# Fitting a minibinder to a bacterial DinB-like protein

The surface this binder covers is a mostly helical patch on a bacterial DinB-like domain-containing protein, where arginines and lysines surround a few hydrophobic side chains. The binder, a 92-residue minibinder, meets it with helices 1 and 2.

Target sequence: MSTRKLLLDFHAHIETSVLQDVENSSDQLFAESVGSLARPATNYMTEAGLFLSYAARYVANPDEVELLKMGPDPEKTQADSRRQSQIILKKGFRDIRKTIEALPEEQFSEMIMPMWRKEITKGHFLLYALAHVLYHDGQLALTQLMSGDQEIHWIKAL

Starting binder: SVRDRLLRFLEGLIDYFEDFADEKFDEAMNTSDADKKDEFLEAVDALSDIADALDDIYDSIKDSDFDGEEDQEEAMEAIEDVIERYKEFASR

This is the structural model for those sequences.
Amino acid sequence: MSTRKLLLDFHAHIETSVLQDVENSSDQLFAESVGSLARPATNYMTEAGLFLSYAARYVANPDEVELLKMGPDPEKTQADSRRQSQIILKKGFRDIRKTIEALPEEQFSEMIMPMWRKEITKGHFLLYALAHVLYHDGQLALTQLMSGDQEIHWIKAL
Amino acid sequence: SVRDRLLRFLEGLIDYFEDFADEKFDEAMNTSDADKKDEFLEAVDALSDIADALDDIYDSIKDSDFDGEEDQEEAMEAIEDVIERYKEFASR
């Protein structure tokens, strides 16, 4: 299995699951903060979408200084609603899919240094960005349970 | 071939709408006006949906035994329907 096929299969699964989970969440639930330290879903789901778009642009143009400065910053860009978070997520999923489709197969093994930290391959960084969305969807799922919503929204029929 | 020319035409259209969606996305991320941010993000969603619809047409042409006048007419009608959705959105 090629790296491209693995990433596209994972992308399709994550996109379907996460967007279903967002669609089936209420606007009020998205705005709720759990306790004094937890961020609302309008914040962390928006961060997830922005990071997808960032990862896509960075992998395509790793030397772009402006793209490096555009990494996700929850304090500078936040969604005001679930609808805005949803749009930002959809855009992120589209951006990263187009990058995965366009990247030459041999470039998935190319090393980059995103966010001024350890070197990572382009393929690994794209996988990380997708896994990061799933991490935040777990936060959303927990919030749903805490509000009394026991339905599993992110799992598709297998 | 007619197929190849149509696929290249679709690539250009998809790129146009993707670039336009990116422009609106950047505008949304750089405005402090809440109503404008909402307007720009709705534009992002609409433009991205147009690009996705064109992607679907592209894939159907690429994966088919595309030949003959009927296939060409069906493809052109599908493309026109998608562009008409954009014109409706833009007039609002």

The structures and binding effects described here are computed estimates, and it would take experiments to confirm them. Each trial makes substitutions in the working design, the best binder so far, and is compared with it.

## Along the lysines and arginines

What do A21P and D22E do in helix 1? Predicted affinity falls sharply. E22 keeps the salt bridge to target K91 and stays near the like-charged target D95, while P21 gives up alanine's faint touch on K91. Binder E18, V44 and D55 also lose contacts. Proline may distort the helix, though this pair cannot isolate its effect.

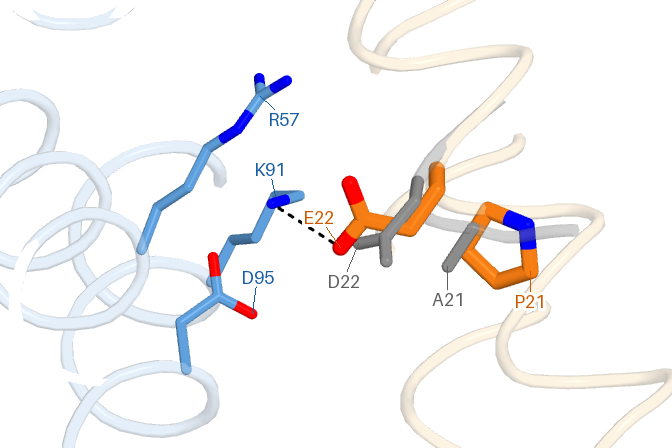
D22E and A21P near target R57, K91 and D95, with old side chains in gray, new ones in orange and target residues in blue. Each close-up shows one of several predicted models, with close polar atoms joined by dashes; the text follows the consensus of the predictions, so the two can differ.

How do D52P and D55T fare in helix 2? They are expected to hurt. D52 forms salt bridges with target R94 and R97, and D55 with R94 and K98. P52 only grazes R94, and T55 makes no lasting contact. Lost charge pairing and a proline within a helix are both plausible causes.

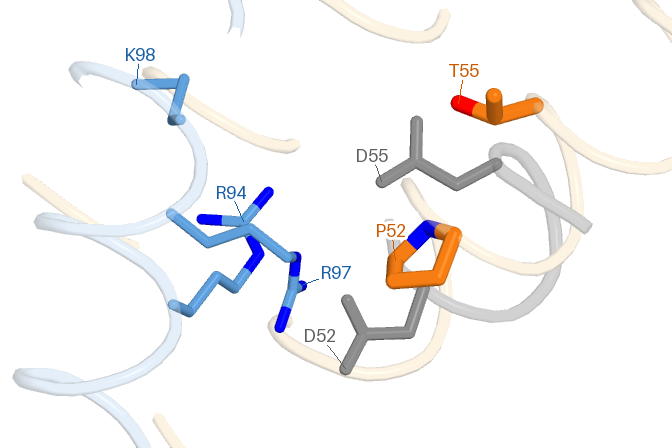
D52P and D55T beside target R94, R97 and K98.

What about E18D in helix 1 with D52N in helix 2? This pair is predicted to stabilize the complex, and it enters the working design. The shorter D18 keeps its salt bridge to target R94 but loses its packing there and its link to K98. N52 replaces the salt bridges to R94 and R97 with hydrogen bonds. The contacts do not explain the gain, although less crowding among the binder's acids might contribute.

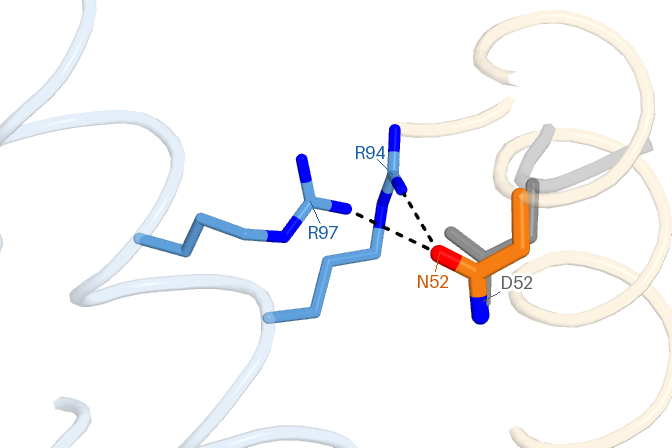
D52N with target R94 and R97.

## The middle of the interface and its margins

What happens when helix 2 takes L41Q and E42I? Predicted affinity drops steeply, and the binder no longer has a reliable modelled position. L41 had rested against target Q84, I87 and I88, and E42 had paired with R83. Glutamine probably suits the isoleucines poorly, while I42 cannot form a salt bridge.

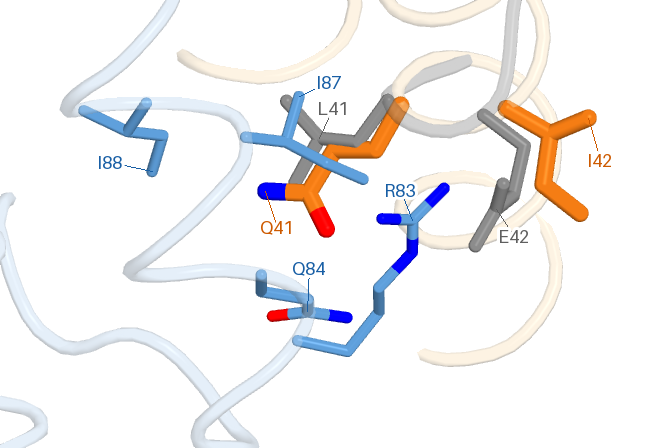
L41Q and E42I laid onto the earlier pose, with target R83, Q84, I87 and I88.

Do D19S in helix 1 and S60A in helix 2 make a difference? Predicted affinity hardly moves, so the working design stands. Neither position holds a steady contact with the target before or after, which probably explains the tolerance.

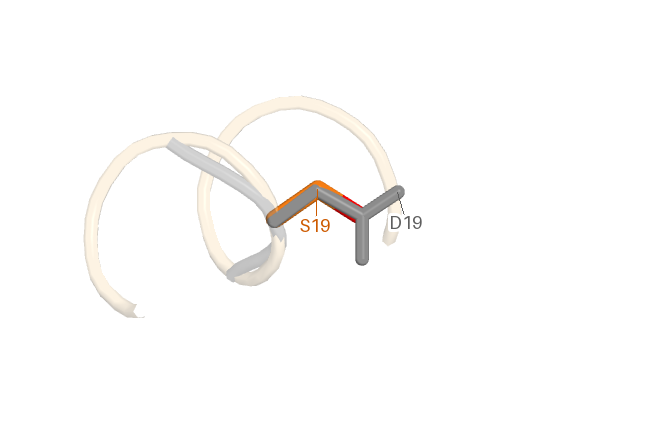
D19S, with no target residue close enough to be drawn.

How does helix 2 respond to N52D and D55S? Predicted affinity is lower. D52 regains its salt bridges to target R94 and R97, but S55 loses aspartate's links to R94, R97 and K98. Restoring the acid at 52 alongside this loss is not enough to keep level, and either substitution could be responsible.

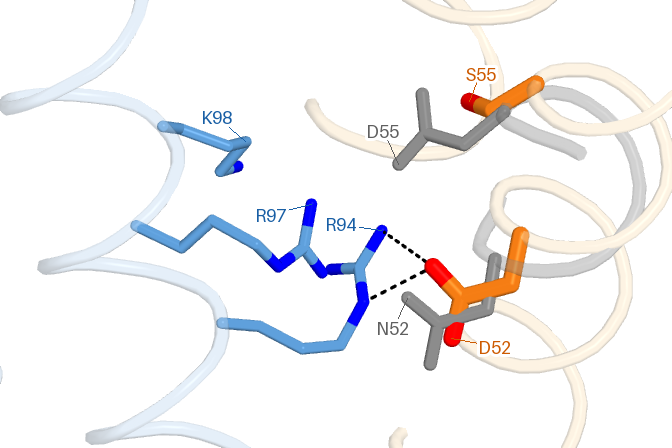
N52D and D55S beside target R94, R97 and K98.

What comes of D22Q in helix 1 and E42V in helix 2? The predicted effect is about neutral, and neither is kept. Q22 hydrogen-bonds to target K91 in place of a salt bridge and removes the like-charge pairing with D95. V42 merely brushes R83 and I87, and binder D45 also loses its salt bridge to R83. These charge pairs seem negotiable, unless gains and losses cancel.

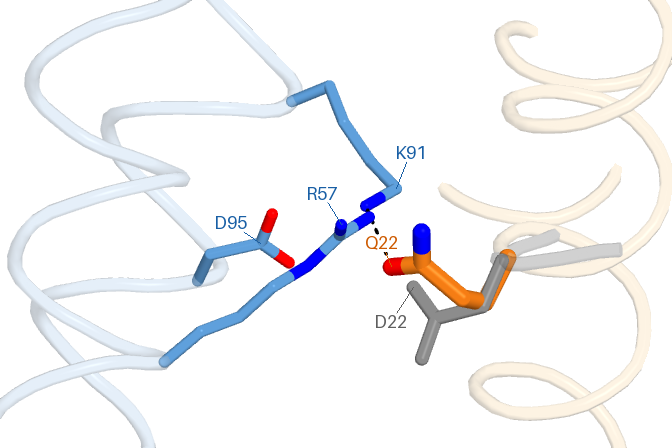
D22Q near target R57, K91 and D95.

## Around the target's isoleucines

What follows from M29A in helix 1 and L41R in helix 2? They are predicted to destabilize the complex severely, leaving its arrangement uncertain. M29 had lightly touched target L50 and I88, and alanine has less reach. Arginine at 41 would bring positive charge to the isoleucines of an already basic surface, a likely mismatch.

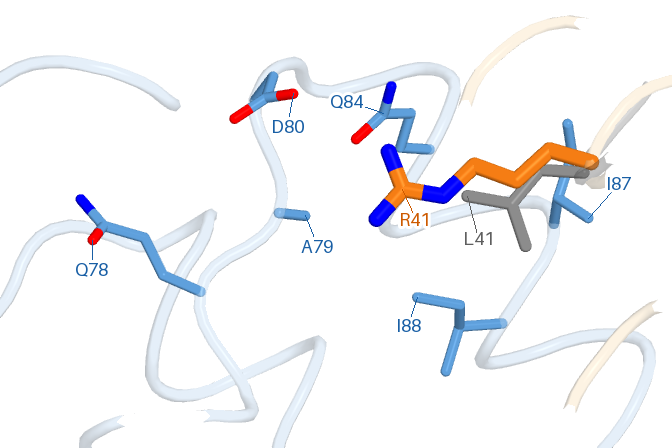
L41R laid onto the earlier pose, with target D80, Q84, I87 and I88 among the neighbors.

How does L41Q fare with D55Y, further along helix 2? The pair is expected to hurt badly, and no convincing pose emerges. Tyrosine cannot reproduce the salt bridges from D55 to target R94, R97 and K98, and position 41 again loses its hydrophobic side chain. The recurrence of L41Q casts suspicion on it without proving the case.

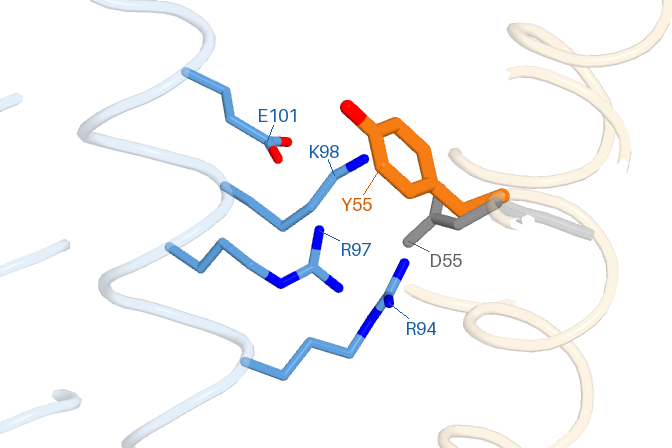
D55Y laid onto the earlier pose, with target R94, R97, K98 and E101.

What if helix 2 carries L41G and D45A? Predicted affinity is far lower, with no dependable placement of the binder. Glycine leaves no side chain to cover target I87 and I88, and it tends to weaken helices. Alanine removes the acid that paired with R83 and K90 while resting on I87. Both losses could matter.

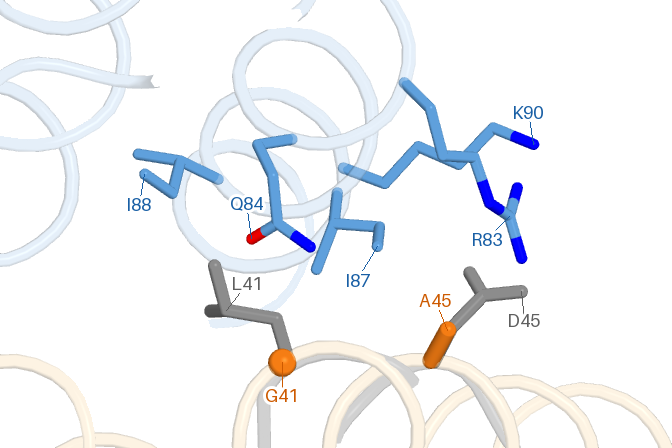
D45A and L41G with target R83, Q84, I87, I88 and K90.

What is the effect of F25Y in helix 1 with S48R in helix 2? Predicted affinity plunges, and the binding geometry becomes unclear. F25 had nestled against target L50, I88 and K91, and tyrosine adds a polar hydroxyl to that ring. S48 had just reached K91 and R94, where a long, positive arginine could be crowded and repelled.

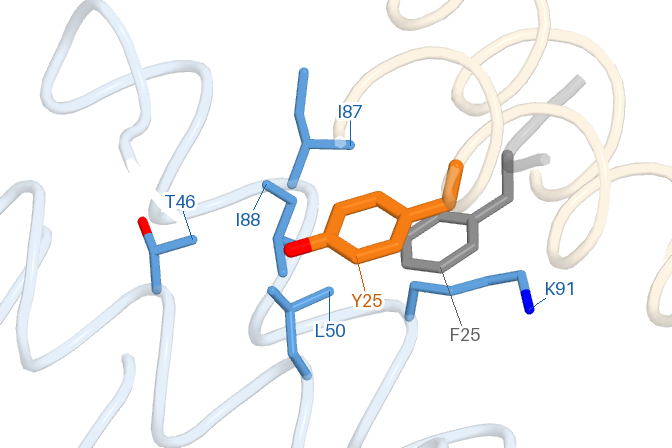
F25Y laid onto the earlier pose, with target T46, L50, I87, I88 and K91.

## Where the two helices meet the target

What do E42D and A51Q bring to helix 2? They are predicted to destabilize the complex. D42 still pairs with target R83, and Q51 leans on R94 more than alanine did. However, binder N52 loses its hydrogen bonds to R94 and R97, and D45 loses its salt bridge to K90. The larger glutamine may disturb its neighbors.

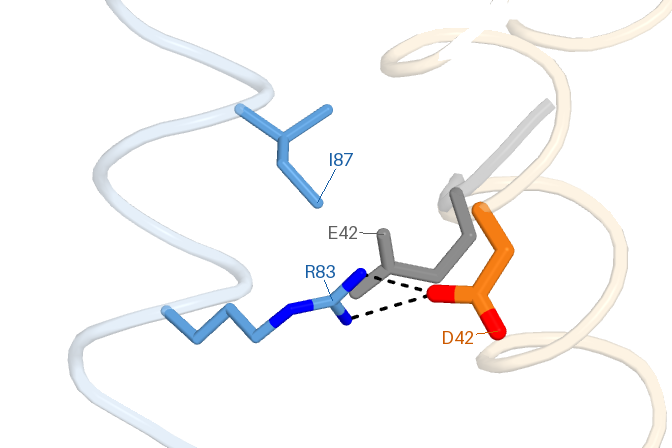
E42D beside target R83 and I87.

How does F25Y do with A34S in helix 2? Predicted affinity is essentially unchanged, and the pair is left behind. Y25 stays against target K91 but loses L50 and I88, while S34 skims D80 as alanine did. Since tyrosine is tolerated here, S48R is the likelier cause of the earlier steep fall.

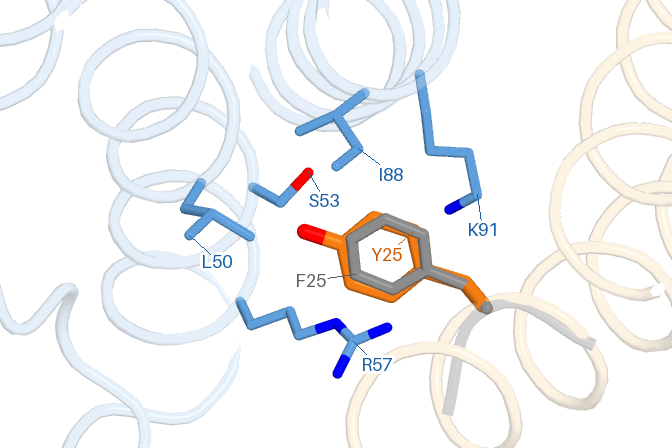
F25Y with target L50, S53, R57, I88 and K91.

And S48V in helix 2 with E69P in helix 3? Predicted affinity rises, and both join the working design. Where serine made only glancing contact, V48 sits against target K91 and R94, and binder A51 now settles onto R94 too. Lysine and arginine have long carbon stems that a small hydrophobic residue can cover. Position 69 has no steady target contact either way, so valine is the more direct explanation, though proline could act through the fold.

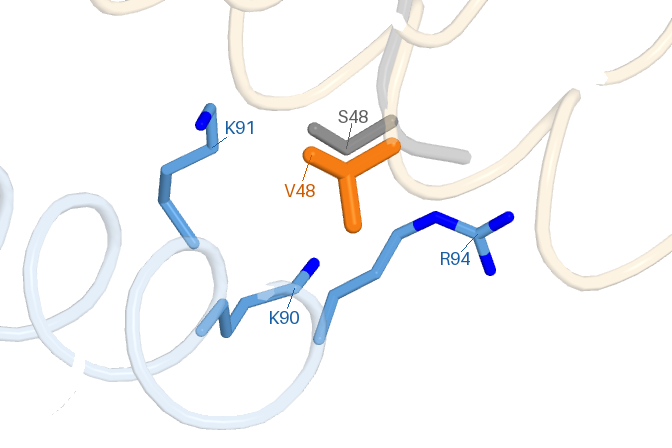
S48V among target K90, K91 and R94.

What changes with N30Q in helix 1 and N52L in helix 2? Predicted affinity holds about level, and the working design stays. Position 30 remains out of steady contact. L52 gives up the hydrogen bonds to target R94 and R97 for light contact with them and K90, while binder V48 shifts from K91 and R94 to K90. Those hydrogen bonds appear dispensable here.

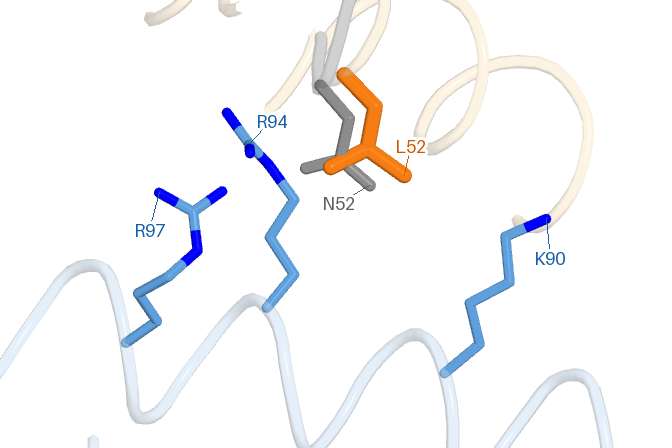
N52L near target K90, R94 and R97.

What results from L41F and D55S in helix 2? They are expected to help, and both are carried forward. In the working design L41 touches target Q84 and I87, whereas the larger F41 also reaches I88. S55 trades the salt bridges to R94, R97 and K98 for a hydrogen bond to R94, while binder D15 and D56 pick up K98 and R97. Better hydrophobic coverage, with nearby acids compensating, is a reasonable reading, though neither substitution is tested alone.

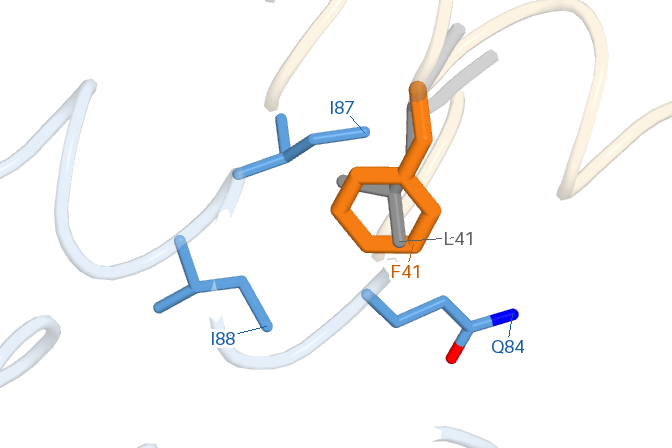
L41F against target Q84, I87 and I88.

## What this surface wants

The best design carries E18D, L41F, S48V, D52N, D55S and E69P. Its predicted affinity is far higher than the starting binder's, and its interface is modelled with confidence.

Final binder: SVRDRLLRFLEGLIDYFDDFADEKFDEAMNTSDADKKDEFFEAVDALVDIANALSDIYDSIKDSDFDGPEDQEEAMEAIEDVIERYKEFASR

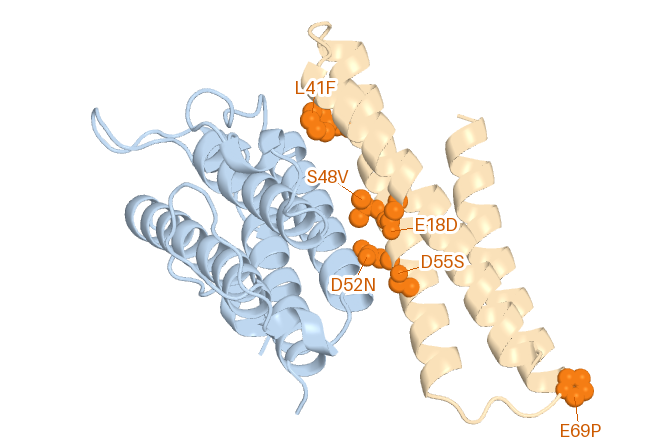
The final complex, with the target in pale blue, the binder in pale orange and side chains that differ from the start as orange spheres.

The predictions favor a hydrophobic center. Binder position 41 suits leucine or phenylalanine against target I87 and I88, and every pair placing glutamine, arginine or glycine there fares far worse. An aromatic ring at 25, along with M29 and V44, extends this patch across target L50, I87, I88 and K91. Position 48 appears to suit a small hydrophobic residue against the stems of target K90, K91 and R94.

Around that center, the favored design places acids at binder positions 15, 18, 22, 42, 45, 49, 56 and 59 to meet the target's positive charges, with neutral polar residues at 52 and 55. Not every possible salt bridge seems necessary. With the caveat that all substitutions come in pairs, the predictions argue against proline within the contacting helices, arginine facing this basic surface, and the loss of hydrophobic bulk at 41.